Designing an antibody Fv against a bacterial sugar phosphate isomerase/epimerase

The target, a bacterial sugar phosphate isomerase/epimerase or one domain of it: MPKRKQMLHILKTPTDDLQRTFMYALSLGYSCLQIPLFEMEGEAPDYDELIDLIFDFDEVICWW

The starting antibody Fv: VH: QVQLQQSGPRLVRPSQTLSLTCAISGDSSSIGYFSWSWIRQSPSRGLEWLGRTGAYFPWYNDYAVSVKSRITVNPDTSRNQFTLQLNSVTPEDTALYYCARGGFLIVDLGIWGQGTLVTVSS VL: QSALTQPASVSGSPGQSITISCTGTSSDFGGRLRVSWYQQHPDKAPKVLLYERRPRPSGVSSRFSGSKSGNTASLTISGLQAEDQADYHCSSFDDDFLVVFGGGTKLTVL

Co-folded model of the target and the binder:
């Protein structure tokens, strides 16, 4: 079974309706994962984990 | 602190649609930036993830293959809630149903509702 | 049958360390097995204990730790206490990011 390309969306801040519409259009044909960095519970991100995720994906898009 | 409160009928007849609601309280300003999942649990199957919605992406939902033909997860951002609809239920759908919010990584489940036991029986 | 395999039960005495395994197949996860762990007491919802490669959730004891070698993730509980008696679930995701749970492990504290 053909494997779809994988897209990572990194969200630095909450997105608005227009940005989400763009996210949908860009995501067509991809298996996608979203990472909402703005929901951190007061802890710093694990940047080593984020770098590992970035290199696992075919496309990475950051939203701010 | 976000809290999830479930509601819905606890008895459903075979062939009918199971409908459950998960209300989100606490930090409602961020509902559109997380995934919102339904999970069920039974003695025979353990935990079984059913599907999710991205709240502001109703056209961008993911469903488990086992239920994909029968399931819909709908966000209702105006009421700060999301729903599960599972069509054509059988007694095999009897389970304890949970809603959950995805955590830092959208696929993990950091916040869970209290659970709703749904029995499918004549 | 689950794509993630856990032992059905483990047991230990107070103060001991125990380990619960969670094994996926290399064909299902492509060497990218990422596991989160959940604790579930009787009649309660599951509670996240650990994320793969992320900070420990607030309020989770440092007695809980995770590790991974190949396609097996392990949850280790040190200094076992009576309140650790619960079900433990691992979860991961496939290439389409659909969530998968292991079969669960019942921990008995003797």
């Amino acid at each position: 079974m053909p494997k779809r390309k994988q897209m990572l969306h990194i969200l630095k801040t909450p997105t608005d309706d227009l940005q989400r519409t763009f996210m949908y259009a860009l995501s067509l044909g991809y298996s996608c994962l979203q990472i909402p960095l703005f929901e951190m519970e007061g802890e710093a991100p694990d940047y080593d984990e984020l770098i590992d995720l970035i290199f696992d994906f075919d496309e990475v898009i950051c939203w701010w | 602190q976000v809290q999830l409160q479930q509601s819905g009928p606890r008895l459903v007849r075979p062939s009918q649609t199971l409908s459950l609601t998960c209300a989100i309280s606490g930090d409602s300003s961020s509902i559109g930036y997380f995934s919102w999942s339904w999970i069920r649990q039974s003695p025979s199957r353990g935990l079984e993830w059913l599907g999710r919605t991205g709240a502001y992406f109703p056209w961008y939902n993911d469903y488990a293959v086992s239920v994909k033909s029968r399931i819909t997860v709908n966000p209702d951002t105006s009421r700060n809630q999301f729903t599960l609809q599972l069509n054509s239920v059988t007694p095999e759908d009897t389970a304890l149903y949970y809603c959950a919010r995805g955590g830092f990584l959208i696929v993990d489940l950091g916040i869970w509702g209290q659970g709703t036991l749904v029995t499918v029986s004549s | 049958q689950s794509a993630l395999t856990q032992p059905a039960s483990v047991s230990g005495s107070p103060g001991q360390s125990i380990t619960i395994s969670c094994t996926g197949t290399s064909s299902d996860f492509g060497g990218r097995l990422r596991v989160s762990w959940y604790q579930q007491h009787p009649d309660k919802a599951p509670k996240v204990l650990l994320y793969e490669r992320r900070p420990r959730p607030s309020g989770v004891s440092s007695r809980f730790s995770g590790s991974k070698s190949g396609n097996t993730a392990s949850l280790t509980i040190s200094g076992l206490q009576a309140e650790d008696q619960a079900d433990y679930h691992c979860s991961s995701f496939d290439d389409d990011f659909l969530v998968v749970f292991g079969g669960g492990t019942k921990l008995t504290v003797l």

The site spans target strands that include Leu33 and Gln34, helices bearing Met23, Met40, Leu50 and Leu53, and nearby loops. Antibody residues carry H: or L: for the heavy or light chain, and target residues have no prefix. Numbering is sequential along each chain and follows no antibody scheme.

All structures and effects on binding are computational predictions, not measurements. Each design is compared with the template, the best design so far. The first template is the starting Fv, which cannot be placed on the target with confidence.

Swapping in H:Y33Q is predicted to leave the Fv an equally good binder. The glutamine, in CDR-H1, rests against Glu39, but without a reliable starting pose we cannot tell what the tyrosine was doing. The template keeps H:Tyr33.

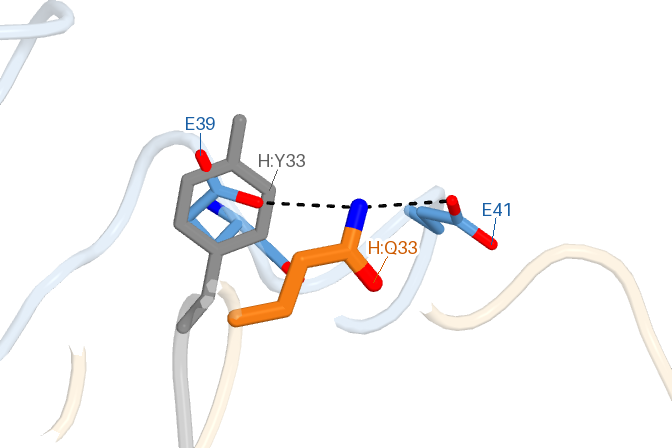
H:Y33Q near Glu39 and Glu41, with the old binder laid onto the new pose, the old side chain gray, the new one orange and target residues blue. Each close-up shows one of several predicted models, with close polar atoms joined by dashes; the text counts only contacts that most of the models share.

For the L:R32F variant, we'd expect binding on par with the template's. The new ring in CDR-L1 finds no lasting partner on the target, and the arginine stays.

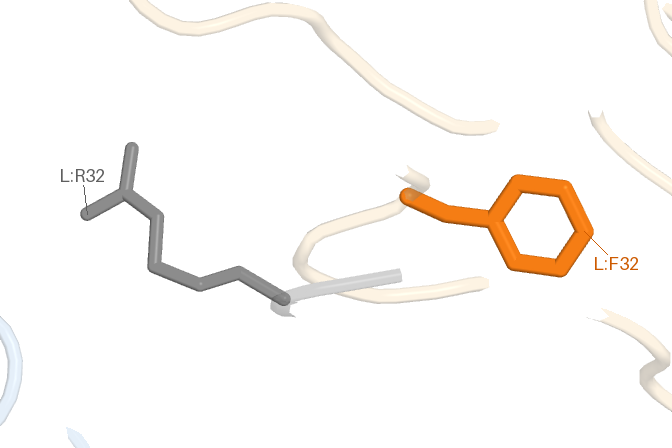
L:R32F, with the old binder overlaid on the new pose and no target residue close enough to draw.

For predicted binding, H:F104W is beneficial. The Fv now takes a defined pose, with this CDR-H3 tryptophan against Ile35, Met40, Pro45, Glu49 and Leu50. Its side chain hydrogen-bonds to the Pro36 backbone, and its own backbone to Glu43. The larger ring and its NH donor may help seat the loop in this setting. This design becomes the template.

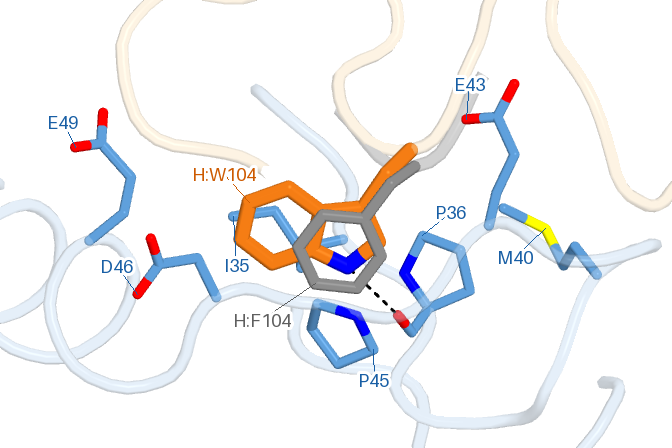
H:F104W among Ile35, Pro36, Met40, Glu43, Pro45 and Glu49.

Swapping in H:F57S is expected to leave binding about as strong. In this template H:Phe57, in CDR-H2, has no consistent contact. The serine hydrogen-bonds to Gln34 and neighbouring H:Tyr56 reaches Leu11 and Thr15, yet these additions bring no clear advantage, so the replacement is dropped.

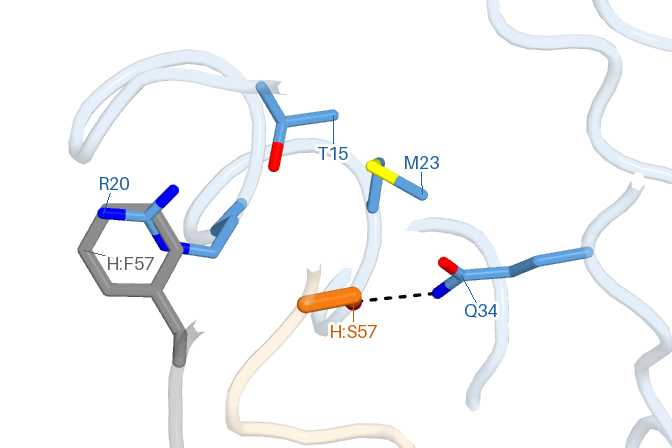
H:F57S near Thr15, Arg20, Met23 and Gln34, overlaid in the new pose.

The L:D95T variant is predicted to match the template. In CDR-L3, threonine keeps the backbone hydrogen bond to Gln6 but gives up the aspartate's salt bridge to Lys3. New contacts from L:Arg34 to Glu49 and L:Arg54 to Asp46 may compensate. The template is unchanged.

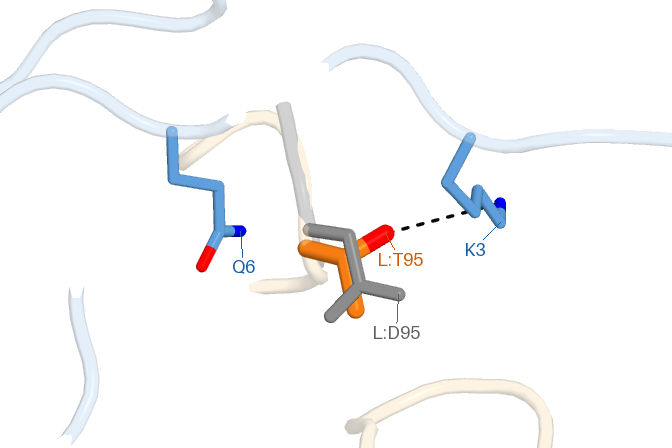
L:D95T beside Lys3 and Gln6.

Together, H:Y56N and L:F93L are beneficial for modelled binding. H:Asn56 only grazes Arg20, as the tyrosine did, and L:Leu93 brushes Leu33 where the phenylalanine had no regular contact. More happens elsewhere: H:Tyr33 meets Leu11 and hydrogen-bonds to the Thr15 backbone, while H:Phe57 settles on Met23. The smaller side chains may let the loops fit more closely, though neither can be credited alone. Both enter the template.

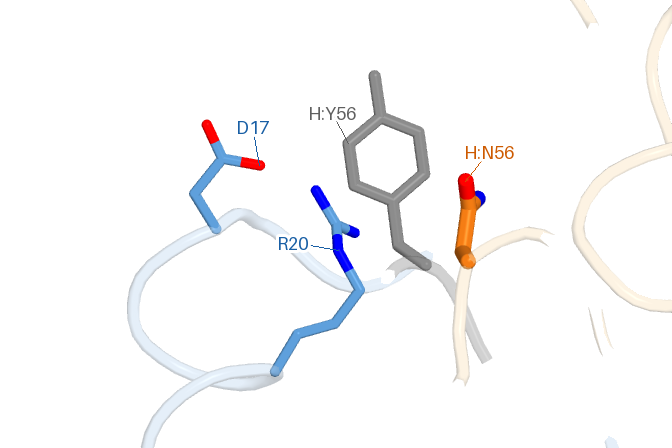
H:Y56N near Asp17 and Arg20.

Swapping in H:F57S and H:W104F is predicted to make a weaker binder. H:Phe57 now lies against Arg20, Met23 and Gln34, and serine holds none of them. At H:104, phenylalanine keeps Ile35 but trades Pro45 and Asp46 for Met40. H:Tyr33 also lets go of Leu11 and Thr15. The previously harmless serine may be costly now that the ring it replaces is engaged, but the two effects cannot be separated. The pair is set aside.

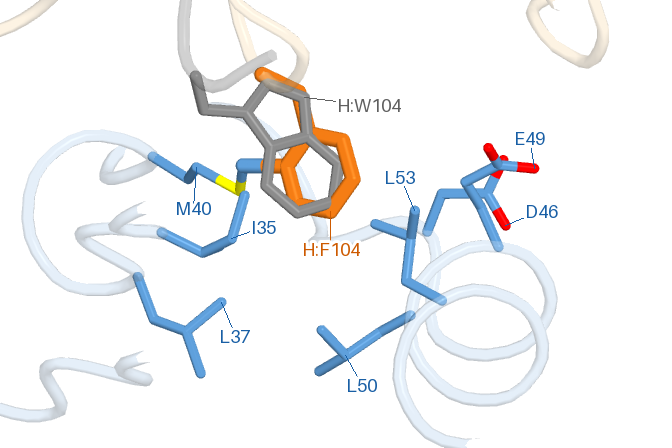
H:W104F among Ile35, Leu37, Met40, Asp46 and Leu50.

With L:R32Y and L:R54S, we'd expect binding much like the template's. Tyrosine preserves the hydrogen bond to Gln6 and adds packing against Gln6, Asp56 and Phe57 of the target. In CDR-L2, serine hydrogen-bonds to Glu49, which the arginine leaned on. Both positions seem to accept other polar groups, and neither replacement is kept.

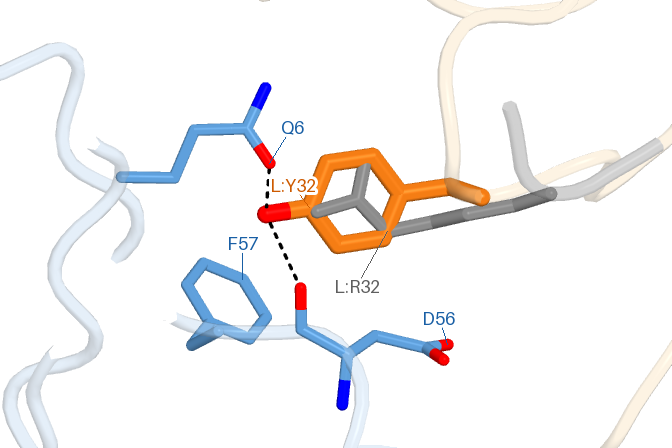
L:R32Y beside the target's Gln6, Asp56 and Phe57.

For computed binding, H:S30T with L:R32S is neutral. H:Ser30 touches Met40 and hydrogen-bonds to Glu41, whereas threonine makes both kinds of contact with Glu39. At L:32, the hydrogen bond moves from Gln6 to Asp56. This looks like an even exchange of polar partners, and the template stands.

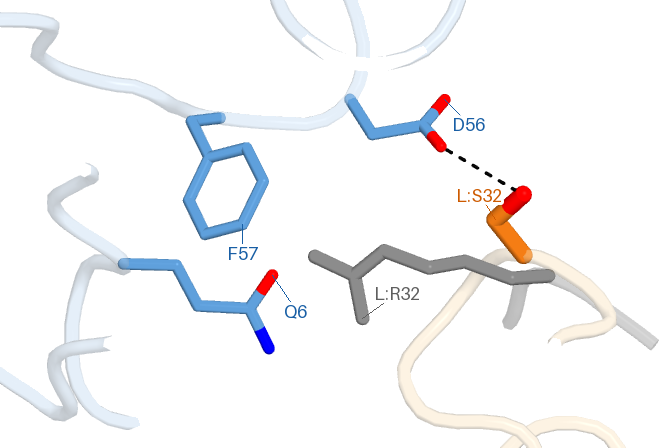
L:R32S beside the target's Gln6, Asp56 and Phe57.

Introducing L:G30T is expected to give an equally good binder. This CDR-L1 glycine only skims Lys3, and threonine just reaches Gln6 and Asp56, probably too lightly to matter. Glycine stays.

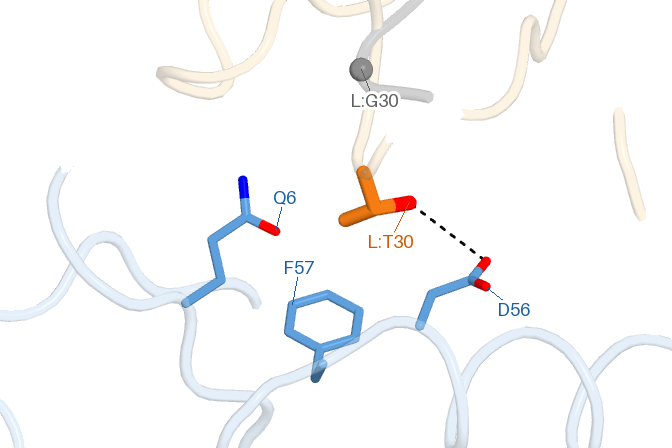
L:G30T near the target's Gln6, Asp56 and Phe57, overlaid in the new pose.

For the design with L:R34E and L:F97E, we'd expect far weaker binding than the template's, and it no longer has a reliable pose. In the template, L:Arg34 in CDR-L1 forms salt bridges with Glu49 and Asp56, and L:Phe97 in CDR-L3 nestles among the target's Gln6, Ser31, Cys32, Leu33 and Phe57. One glutamate would face like charges, and the other would bring a charge into a partly hydrophobic patch. Either could explain the loss, and both are discarded.

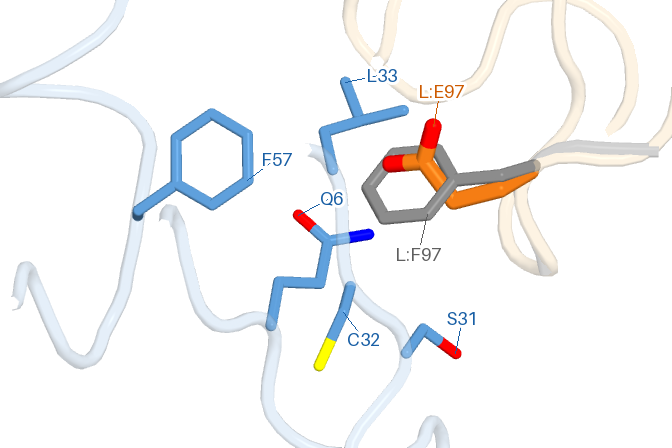
L:F97E, laid onto the template's pose, among the target's Gln6, Ser31, Cys32, Leu33 and Phe57.

Combining H:S35P with H:W104F is beneficial for predicted binding. Neither serine nor proline at H:35, in CDR-H1, keeps in contact with the target. At H:104, the tryptophan's contacts with Ile35, Pro45 and Asp46 give way to phenylalanine against Leu33. These contacts do not explain the gain. Proline may alter the loop's shape, but its effect is not isolated. The template takes both replacements.

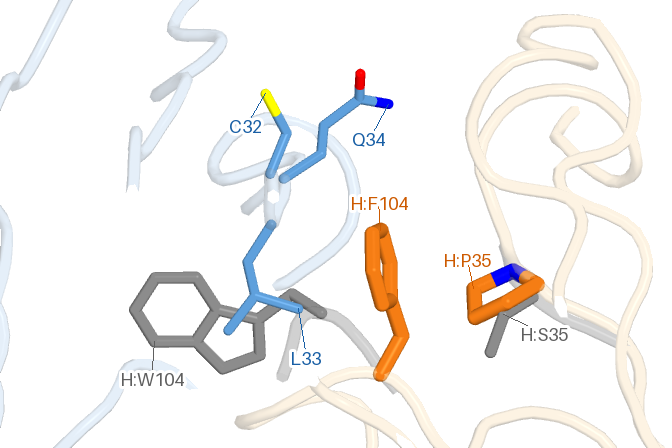
H:W104F and H:S35P with Cys32, Leu33 and Gln34, overlaid in the new pose.

Swapping in H:G102P is predicted to make a stronger binder. Neither residue holds the target directly, but further along CDR-H3, H:Leu105 gains contact with Leu50, H:Ile106 with Pro36 and H:Val107 with Leu53. Glycine allows the most backbone freedom and proline the least, so the replacement plausibly steadies a shape that presents these hydrophobic side chains. It is carried forward.

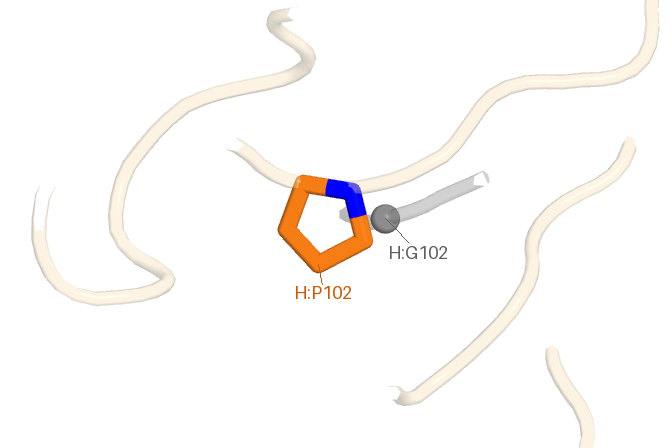
H:G102P, with no target residue close enough to draw.

For L:R54N, we'd expect binding level with the template's. Asparagine stays against Glu49, with a hydrogen bond in place of the salt bridge. L:Arg56 takes over the charge pairing, which may cushion the change, while L:Arg32 loses its bond to Gln6. The template retains L:Arg54.

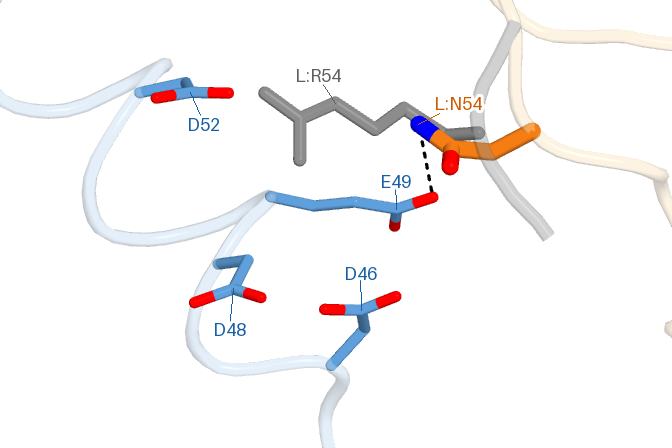
L:R54N near Asp46, Asp48, Glu49 and Asp52.

For modelled binding, H:W59M with L:L93K is detrimental. H:Trp59 in CDR-H2 covers Arg20, Met23 and Tyr24 on a helix, and methionine reaches only the last two. L:Leu93 sits against Leu33, which lysine hardly meets. Other contacts shift both ways, with gains at Leu33 and Gln34 and losses at Lys3, Pro36 and Leu53. Losing the broad ring, placing a charge beside a leucine, or both may be responsible. Neither replacement is kept.

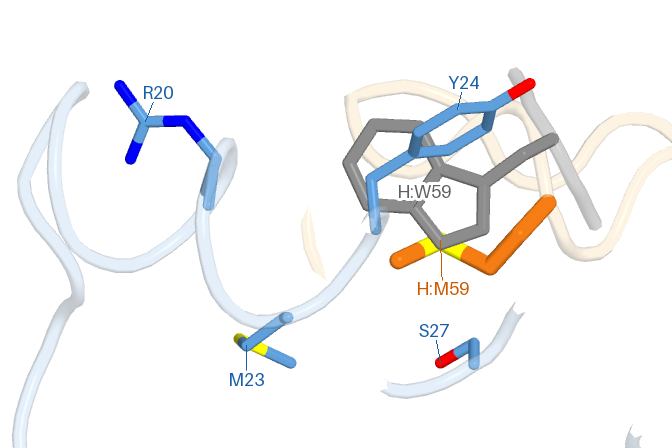
H:W59M against Arg20, Met23, Tyr24 and Ser27.

Introducing H:L105P is expected to strengthen binding. Leucine touches Glu49, Leu50 and Leu53, and proline keeps only Leu53. However, H:Phe104 picks up Leu50, H:Ile106 trades Pro36 for Gln34, and L:Arg32 forms a salt bridge with Asp56. A residue that touches less can apparently still help by positioning its neighbours. This design becomes the template.

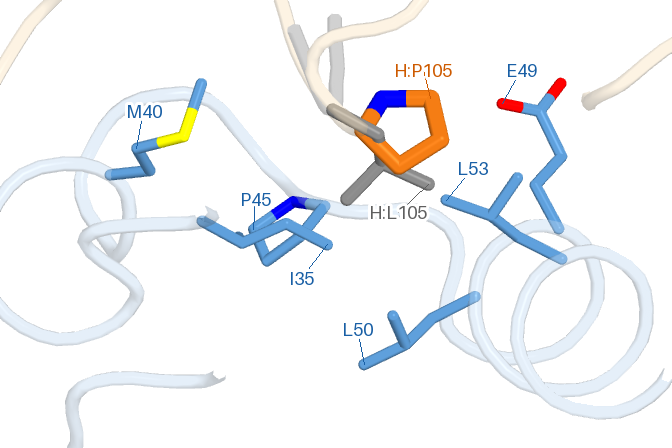
H:L105P near Ile35, Met40, Glu49, Leu50 and Leu53.

For H:S30T alone, we'd expect binding on par with the template's. Serine rests on Glu39 and threonine hydrogen-bonds to it, while L:Arg34 gains a contact with Asp52. The new bond may be worth little more than the bonds to water it displaces. Serine stays.

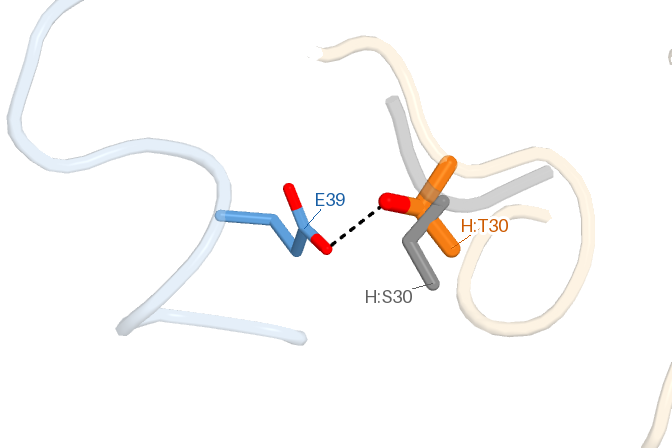
H:S30T beside Glu39.

For predicted binding, H:F104V is detrimental. Phenylalanine spans Leu37, Met40, Pro45, Asp46 and Leu50, while valine reaches only Met40. It is probably too short for this mostly hydrophobic surface, and new contacts from L:Arg34 to Asp52 and Leu53 do not make up the difference. The template keeps phenylalanine.

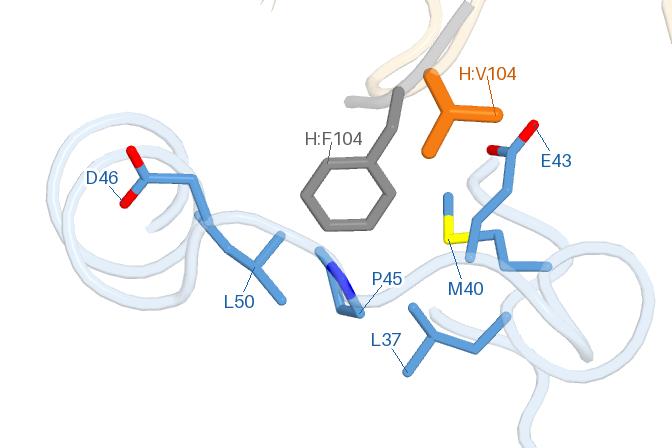
H:F104V among Leu37, Met40, Pro45, Asp46 and Leu50.

The best design overall carries H:S35P, H:Y56N, H:G102P, H:L105P and L:F93L, with H:104 back at its original phenylalanine. It has a confidently modelled interface and is predicted to bind far better than the starting Fv.

Its sequence: VH: QVQLQQSGPRLVRPSQTLSLTCAISGDSSSIGYFPWSWIRQSPSRGLEWLGRTGANFPWYNDYAVSVKSRITVNPDTSRNQFTLQLNSVTPEDTALYYCARPGFPIVDLGIWGQGTLVTVSS VL: QSALTQPASVSGSPGQSITISCTGTSSDFGGRLRVSWYQQHPDKAPKVLLYERRPRPSGVSSRFSGSKSGNTASLTISGLQAEDQADYHCSSLDDDFLVVFGGGTKLTVL

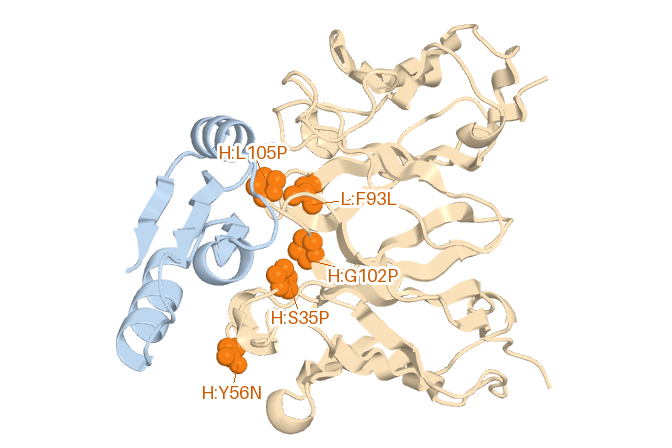
The whole final complex, with the target pale blue, the binder pale orange and side chains that differ from the start as orange spheres.

Against this target, the predictions favor a hydrophobic CDR-H3 with a constrained backbone. An aromatic ring at H:104 covers the surface around Met40 and Leu50, H:Ile106 lies along the Leu33 strand, and H:Val107 meets Leu53. Prolines at H:102 and H:105 each help, apparently by arranging these residues. Further aromatics extend the interface: H:Tyr33 and H:Phe34 around Pro36, H:Phe57 and H:Trp59 on the Met23 helix, and H:Tyr60 and L:Phe97 around Cys32. H:Pro35, H:Asn56 and L:Leu93 are supported only as members of pairs.

On the light chain, the predictions favor arginines facing the acidic helix from Asp48 to Asp56, although L:32 and L:54 accept uncharged polar residues. Small polar replacements at H:30, L:30 and L:95 make little difference. The changes to avoid are a short side chain such as valine at H:104 and, on the evidence of paired replacements, removing engaged rings from CDR-H2, putting charges against Leu33, or turning an acidic side chain toward Glu49 and Asp56.